Side chain by side chain: a nanobody against a Microbulbifer protein

A tryptophan, set between two glycines on a beta strand, was the most distinctive residue of this site. Around it lay further strands bearing aspartates and aliphatic side chains, a loop with an isoleucine, and one face of a helix. The target was the regulator of ribonuclease activity B domain-containing protein of Microbulbifer hydrolyticus, possibly just one domain of it.

Target sequence: MKLVEELMQAAEADTDVLRSLDSNGDRFSVPRDVDFLIRATSRENAEIIAGFVNDFSYGAANTQESDGQWSVLIIVHMPVTQPVILSVSGFMLCIARLFGAEYDGWGCIAAGKT

Starting nanobody (VHH), numbered sequentially: QVQLVETGGGLVQAGGSLRLSCAASGNISNIYSVGWYRQAPGKQRELVAAILRTGRIEYADSVQGRFTISRDNAKNAVYLQMNSLTPEDTAVYFCNAVPWGSPVSPSDDNYWGQGTQVTVSS

Backbone model:
Amino acid sequence: MKLVEELMQAAEADTDVLRSLDSNGDRFSVPRDVDFLIRATSRENAEIIAGFVNDFSYGAANTQESDGQWSVLIIVHMPVTQPVILSVSGFMLCIARLFGAEYDGWGCIAAGKT
Amino acid sequence: QVQLVETGGGLVQAGGSLRLSCAASGNISNIYSVGWYRQAPGKQRELVAAILRTGRIEYADSVQGRFTISRDNAKNAVYLQMNSLTPEDTAVYFCNAVPWGSPVSPSDDNYWGQGTQVTVSS
């Protein structure tokens, strides 16, 4: 699949997450911790990705292992207004592809809701 | 697929305590958060507490300081210790698991347990 097609599909999925947040009263402009997950191919791959993210302050990255699967958890304190979250999520996808890894998406807890 | 089983509900007098348990089974590697929602008759389902894969914990304001969520990774279980219970805590409590790519909110894309009744009498 070409990277452009992956980015388009990710943007559609991210927009669906925003619709769910909105229906539950989220205020997109309120900053919150947003968690991004990259599934790495090995411990070394995960450590390289985490190092890149940390060294350039793209987020706070930690490596994790579960059942032999290495992952990079990246935390960014940010709003989830549409252009911001789509841009950051798209960047995480691009990082994953550049390092031969898989991007699994993002999660957060709703913020500023009534 | 993920299956969630709640236990620990029941009837308790005001000021009492209960401990809810949620055991998870199946393909749990893709789970971002596990937590508890509750629903009283005629009300919307509301978040009670959640524990994220990061270890970060969130509580509803109404339960802060009275309820404690914890996780036992060896048993794939999440617990809700409920202290200082009041009749307003009466509800069906649901264990909820949220996969990556979804927000921590009520959704058909989440995994839900069958629910356990908690009744607090005066």

All structures were computed, and every change in binding was judged from a prediction, with nothing measured in the lab.

In the starting model, the binder's CDR3 ran along the target's Trp106 strand and reached the helix at Val17, Ser20, Leu21 and Asn24. CDR2 met the target's Asp33, Asp35, Gln64, Leu73 and Ile109, while Tyr32 of CDR1 lay against the target's Asp35, Gly107 and Cys108. Each mutant was made from, and compared with, the best design up to that point, called the working design.

G101D came out behind in the prediction. Gly101, in the binder's CDR3, had shared a backbone hydrogen bond with the target's Trp106, and with aspartate there the binder could not be placed reliably. A carboxylate close to the target's Asp104 may have been unwelcome.

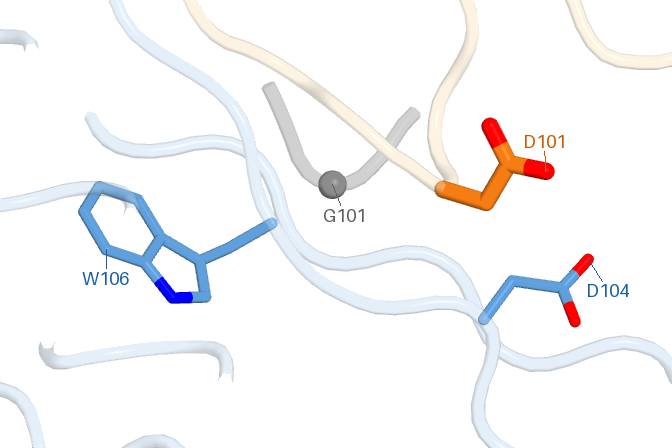
G101D laid onto the earlier pose, with the old residue in gray, the new one in orange and the target's Asp104 and Trp106 in blue. These views use one predicted model apiece and draw its polar contacts as dashes; only those that persist from model to model count as bonds in the text.

R56N+S102P sharply reduced predicted binding, and no dependable pose emerged. The binder's Arg56, in CDR2, had formed salt bridges with the target's Asp33 and Asp35, which a short, neutral asparagine cannot do. Ser102 in CDR3 had only brushed the target's Trp106 and Gly107, but proline would constrain the backbone there. Either change could have been responsible.

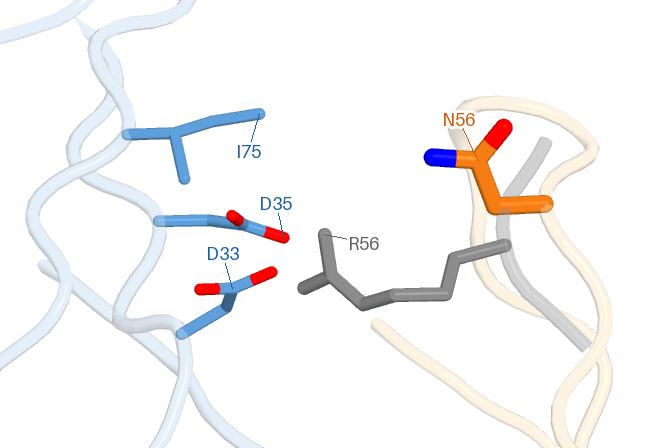
R56N beside the target's Asp33, Asp35 and Ile75.

With G101P+S105E, predicted affinity increased. The binder's Pro101 rested against the target's Gly105, in place of the backbone hydrogen bond that glycine had made to Trp106, and the binder's Trp100 gained contact with Gly105 too. Glu105 in CDR3 stayed against the target's Asn24 but lacked serine's hydrogen bond to Ser20. Closer packing or a stiffer loop may have outweighed the lost bonds, though neither change was tested alone. This mutant became the working design.

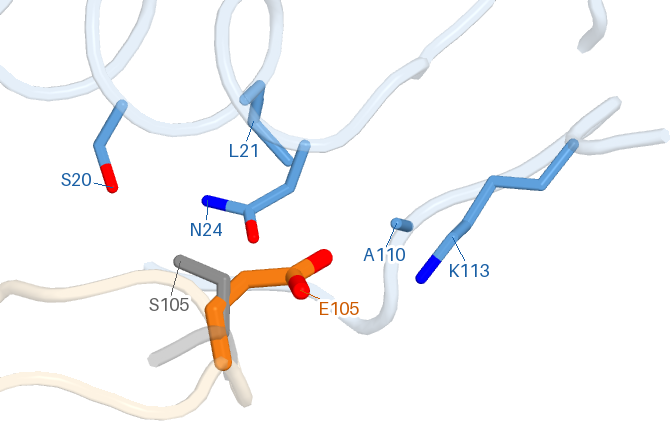
S105E with the target's Ser20, Leu21, Asn24, Ala110 and Lys113.

I28F+Y32F, both in CDR1, was predicted to be harmful. The binder's Ile28 had grazed the target's Asp67, and Phe28 found no lasting partner. Tyr32 had hydrogen-bonded to the target's Asp35 and to the backbone of Gly107 and Cys108. Phe32, lacking the hydroxyl, lay instead against the target's Val17, Trp106 and Gly107 in a shifted pose. The binder's Arg53 also lost its hydrogen bond to the target's Gln64, and its Glu58 approached the like-charged Asp33. The hydroxyl may have helped set the binder's orientation.

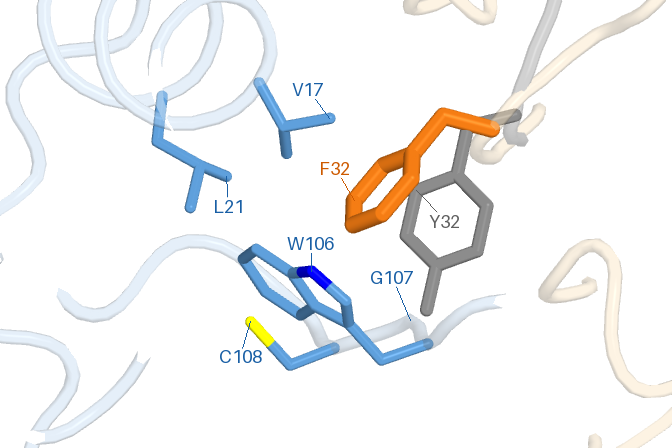
Y32F, with the old binder laid onto the new pose, near the target's Val17, Trp106, Gly107 and Cys108.

Y32D+L52F+R56N fell far behind in the prediction, with no trustworthy placement. It put an acid where the binder's Tyr32 had bonded to the target's Asp35, and removed the salt bridges of Arg56 to Asp33 and Asp35, plausibly a poor combination beside an acidic patch. It also swapped CDR2's Leu52, which had leaned on the target's Ile109, for a bulkier ring.

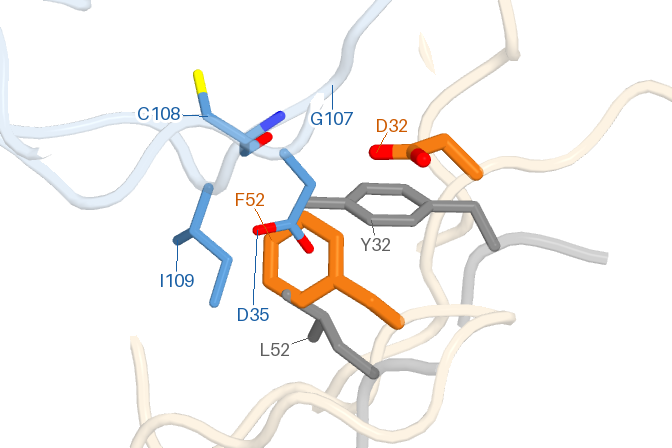
Y32D and L52F near the target's Asp35, Gly107, Cys108 and Ile109.

Predicted affinity decreased steeply with I28P+R53H+E105D, and the pose became uncertain. The binder's Arg53, in CDR2, had hydrogen-bonded to the target's Gln64 and Ser71 and lain against Leu73, while Glu105 had touched the target's Asn24. Histidine and aspartate are shorter and may not have reached these partners. Ile28 had made little contact, but proline could have reshaped CDR1.

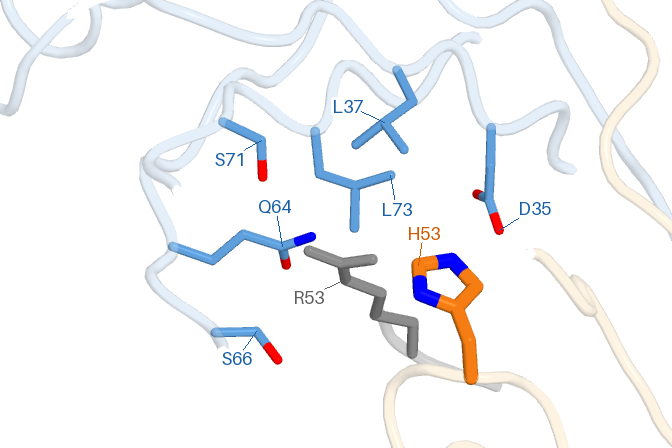
R53H among the target's Leu37, Gln64, Ser66, Ser71 and Leu73.

The single change P106V was predicted to be severely damaging. Pro106, in the binder's CDR3, had only skimmed the target's Asn24, yet the valine mutant had no reliable pose. So light a contact did not explain the size of the loss.

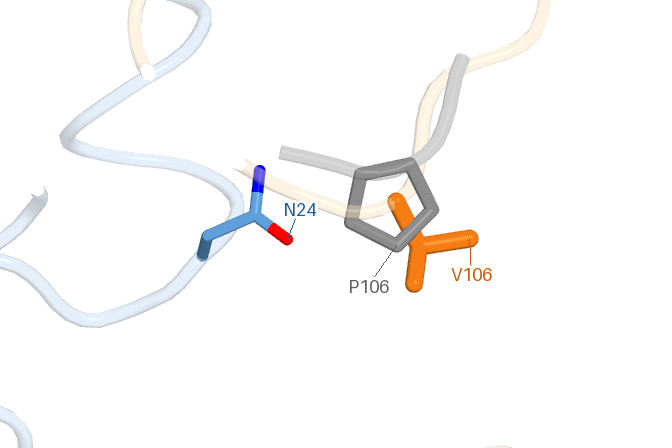
P106V next to the target's Asn24.

For S29R+P101L+P103R, predicted binding was greatly reduced, and the complex could not be modelled with confidence. The binder's Pro103 had nestled against Val17, Ser20 and Leu21 of the target's helix, a largely nonpolar spot that seemed ill suited to a long, charged arginine. Leucine replaced the compact Pro101 at the target's Gly105, and Ser29 of CDR1 had been only at the fringe, near the target's Ser66 and Asp67. Losing two prolines may also have loosened CDR3.

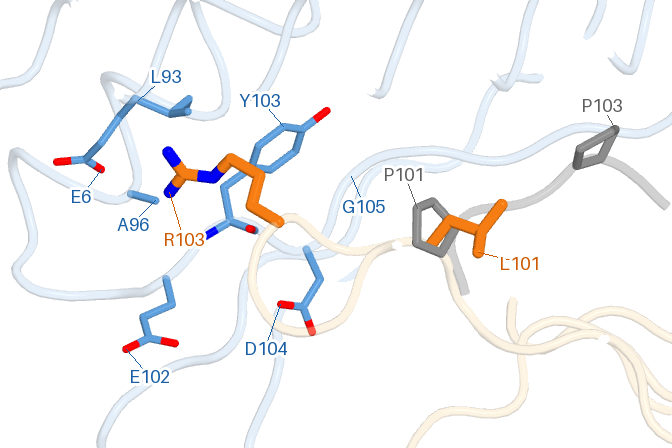
P103R and P101L laid onto the earlier pose, with target residues including Glu102, Tyr103, Asp104 and Gly105.

Y32N+S102V+P103A was predicted to be very harmful and left the binder's position unresolved. Asparagine was probably too short to span the target's Asp35, Gly107 and Cys108 as Tyr32 had. Valine put a branched side chain where Ser102 had lightly met the target's Trp106 strand, and alanine offered the helix less surface than Pro103. Their shares of the loss could not be separated.

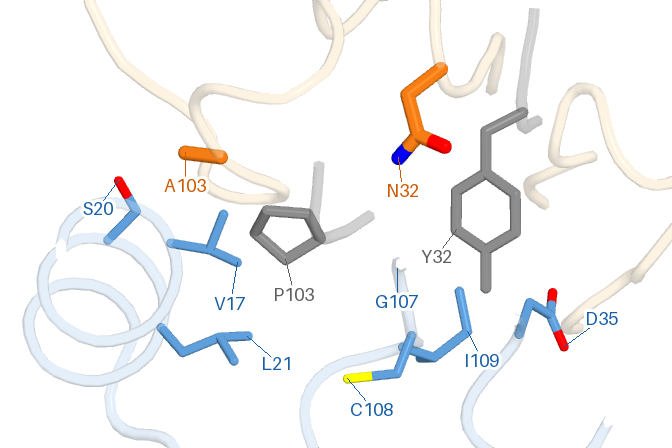
Y32N and P103A with the target's Val17, Leu21, Asp35, Gly107 and Cys108.

R53S+P101D+P103N also came out far behind in the prediction, without a credible pose. Serine could hardly reproduce the reach of the binder's Arg53 to the target's Gln64, Ser71 and Leu73. The other changes put polar groups where prolines had touched the target's Gly105 and helix, and burying such groups without partners is generally costly.

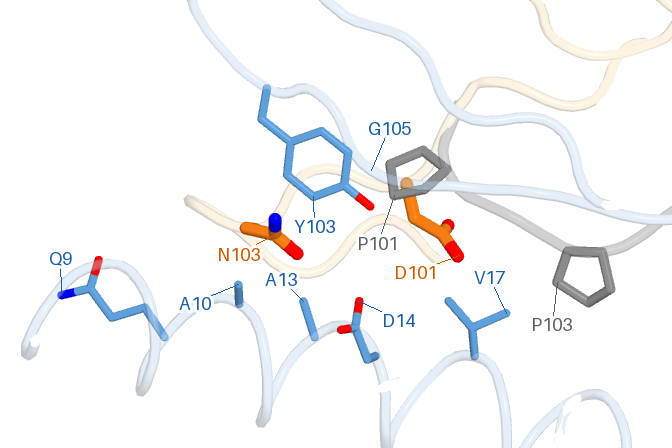
P103N and P101D laid onto the earlier pose, with target residues including Asp14, Val17, Tyr103 and Gly105.

S102G improved predicted binding by a wide margin. Where serine had made only glancing contact, the binder's Gly102 formed a backbone-to-backbone hydrogen bond with the target's Trp106. Its neighbors gained as well: Trp100 bonded to the backbone of the target's Asp104 and touched Gly107, and Val104 added a backbone bond to the target's Ala110. A few contacts were lost, including the bond from the binder's Arg53 to Gln64. Glycine's small size and conformational freedom probably let CDR3 pair more closely with the strand. This mutant became the working design.

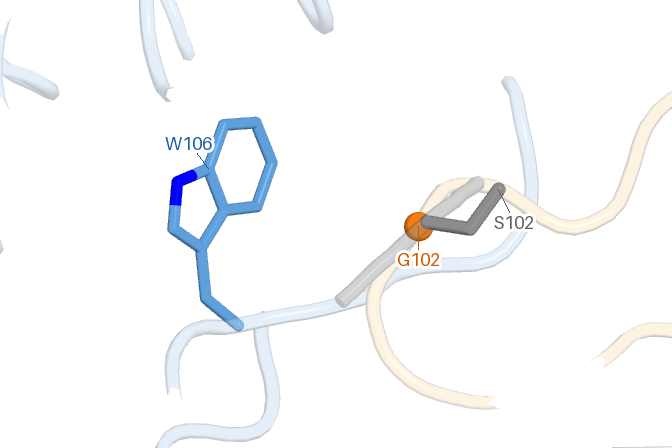
S102G beside the target's Trp106.

G102M was predicted to be highly damaging. With methionine replacing the binder's glycine, which had bonded to the backbone of the target's Trp106, no secure pose was found. This single change supported the idea that a side chain here hindered the close fit of the loop.

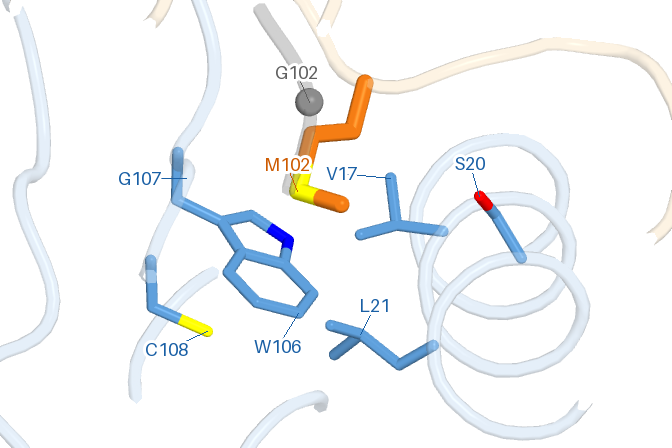
G102M among the target's Val17, Leu21, Trp106, Gly107 and Cys108.

L52I+G102R+V104T lowered predicted affinity. The binder's Ile52 still touched the target's Ile109, as leucine had. Arg102 kept the backbone bond to the target's Trp106 and lay against Val17 and Trp106, so a large residue could be accommodated, but in a shifted pose. Thr104 made no persistent contact, whereas Val104 had made backbone bonds to the target's Cys108 and Ala110 and touched Ile109. The binder's Tyr32 also lost its bonds to the target's backbone. The loop seemed to have kept one anchor while surrendering others.

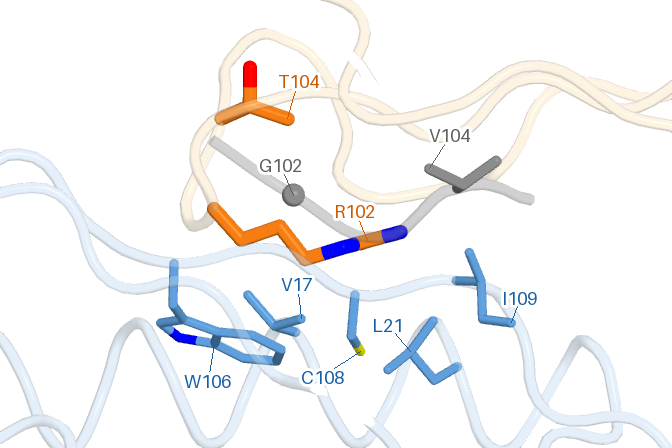
G102R and V104T with the target's Val17, Leu21, Trp106, Cys108 and Ile109.

In the prediction, Y32F+G102Q+P103Y trailed far behind and had no well-defined pose. It removed the hydroxyl with which the binder's Tyr32 could bond to the target's Asp35 and nearby backbone. It also enlarged both Gly102, at the target's Trp106, and Pro103, at Val17 and Leu21, which may have crowded the space between strand and helix.

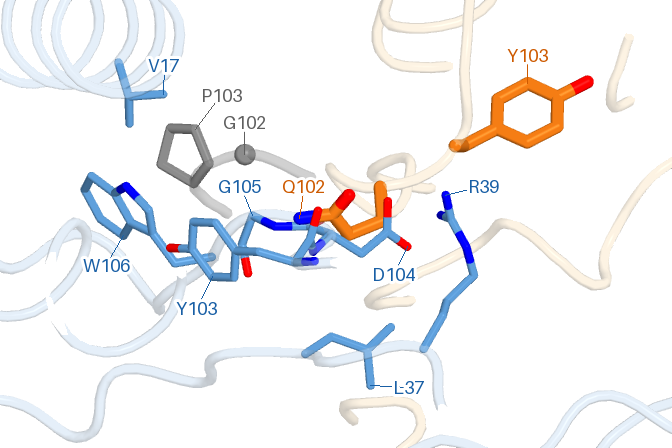
P103Y and G102Q laid onto the earlier pose, with target residues including Val17, Leu37, Asp104 and Trp106.

Y32L on its own greatly reduced predicted binding, leaving the binder's placement in doubt. Leucine had neither the ring nor the hydroxyl with which Tyr32 had engaged the target's Asp35, Gly107 and Cys108. Nonpolar bulk alone was apparently no substitute in this working design.

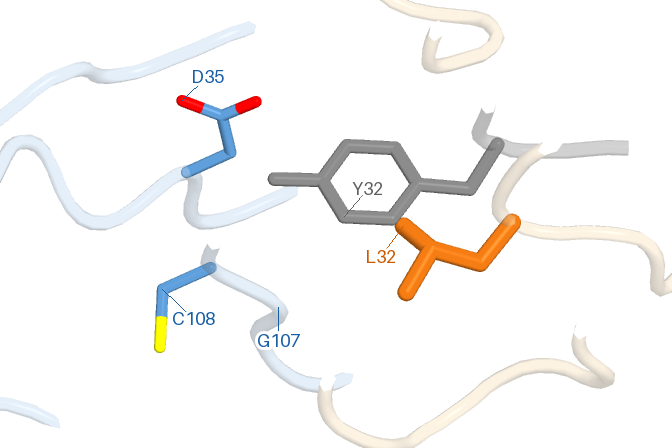
Y32L near the target's Asp35, Gly107 and Cys108.

G102V+P103W+E105Y was predicted to do heavy damage, and no convincing complex resulted. The binder's Glu105 had by now been hydrogen-bonding to the target's Ser20 and Asn24. Tyrosine there and tryptophan in place of Pro103 put two large rings toward the helix, while valine added bulk beside the target's Trp106. Crowding was a plausible cause.

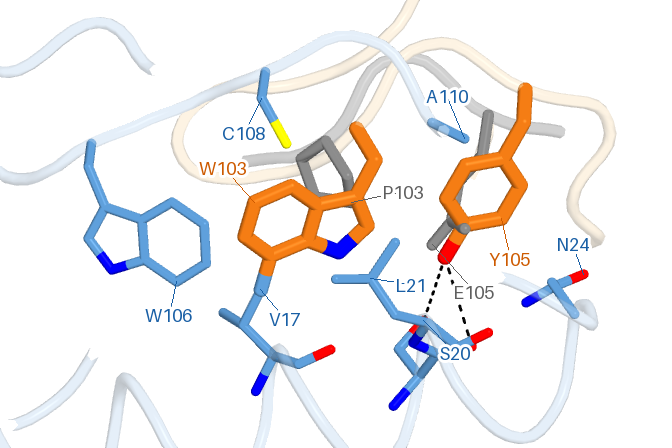
P103W and E105Y with the target's Val17, Ser20, Leu21, Asn24 and Trp106.

A large decrease in predicted affinity followed G102L+E105T, again without a reliable pose. Leucine displaced the binder's glycine at the target's Trp106, and threonine was probably too short to keep glutamate's bonds to the target's Ser20 and Asn24. Given the methionine result, the leucine might have been enough by itself.

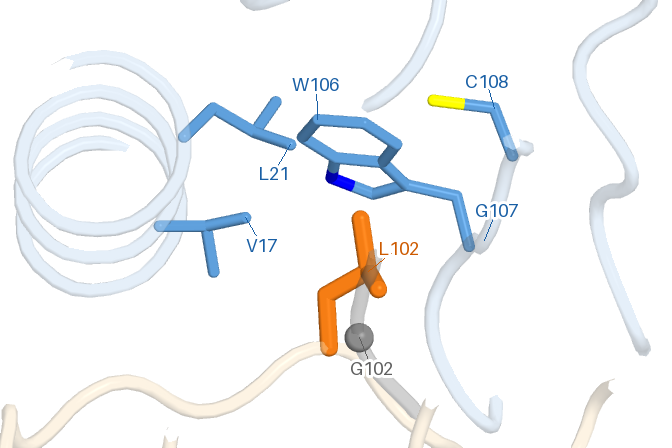
G102L among the target's Val17, Leu21, Trp106, Gly107 and Cys108.

L52M came out behind in the prediction. Like leucine, the binder's Met52 lay against the target's Ile109, but two backbone hydrogen bonds from CDR3 disappeared: Val104 to the target's Ala110, and Pro106 to the target's Asn24. The longer, more flexible side chain may have subtly altered how the binder sat.

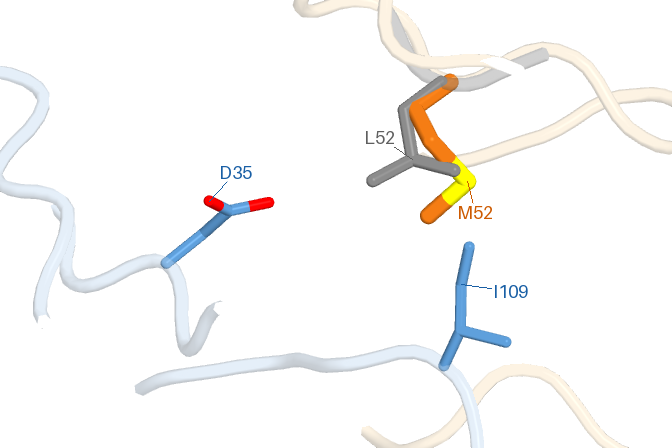
L52M with the target's Asp35 and Ile109.

I31R+I57T+P106D was predicted to be advantageous. Neither position 31 in the binder's CDR1 nor position 57 in CDR2 had a lasting target contact before or after, and Asp106 merely grazed the target's Asn24, to which proline's backbone had bonded. The differences lay mostly elsewhere. The binder's Ala50 met the target's Ile109, Arg53 met Leu37, and Thr54 bonded to Asp35, while the binder's Tyr32 lost its hold on Asp35 and its bond to Gly107. The effect was presumably indirect and could not be assigned to one change. This mutant became the working design.

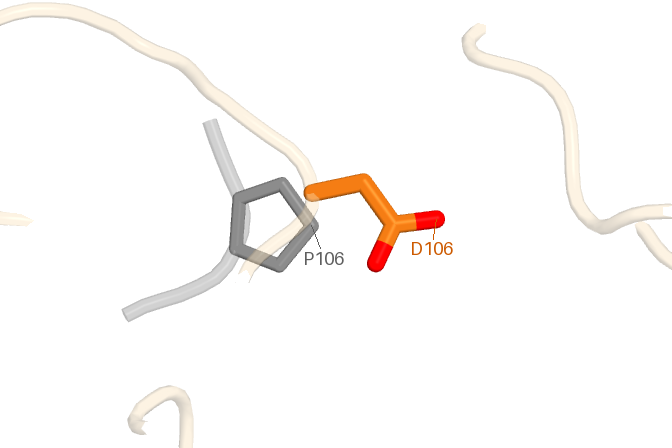
P106D, with no target residue close enough to be drawn.

That mutant was the best overall, with a confidently modelled interface and predicted binding far above the start. It carried I31R+I57T+G101P+S102G+S105E+P106D.

Final sequence: QVQLVETGGGLVQAGGSLRLSCAASGNISNRYSVGWYRQAPGKQRELVAAILRTGRTEYADSVQGRFTISRDNAKNAVYLQMNSLTPEDTAVYFCNAVPWPGPVEDSDDNYWGQGTQVTVSS

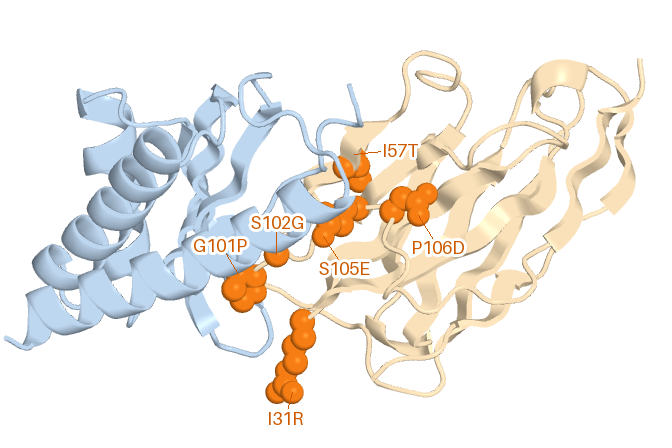
The final complex, with the target in pale blue, the binder in pale orange and the side chains that differ from the start as orange spheres.

The predictions favored, above all, a CDR3 that paired its backbone with the target's Trp106, Cys108 and Ala110. Glycine at binder position 102 was the one change shown alone to help, and every mutant that replaced it fell behind. Around it, the favored design had Trp100 spread across the target's Asp35, Leu37 and strand, a compact Pro101 at Gly105, and a nonpolar Val104 at Ile109. Toward the helix, it set Pro103 against Val17 and Leu21 and a long, polar Glu105 against Ser20 and Asn24. Much of this support came from combined changes, and Trp100 was never varied.

In CDR2, the predictions favored leucine over methionine at position 52, beside the target's Ile109, and the best design kept Arg53 at Leu37, Thr54 at Asp35, and a positive Arg56 facing Asp33 and Asp35. No mutant replacing the binder's Tyr32 came out ahead, although its role had faded in the final model. The predictions argued against aspartate at binder position 101, added bulk at 102, valine at 106 and, less directly, replacing Pro103 or stripping the positive charge from opposite the target's aspartates.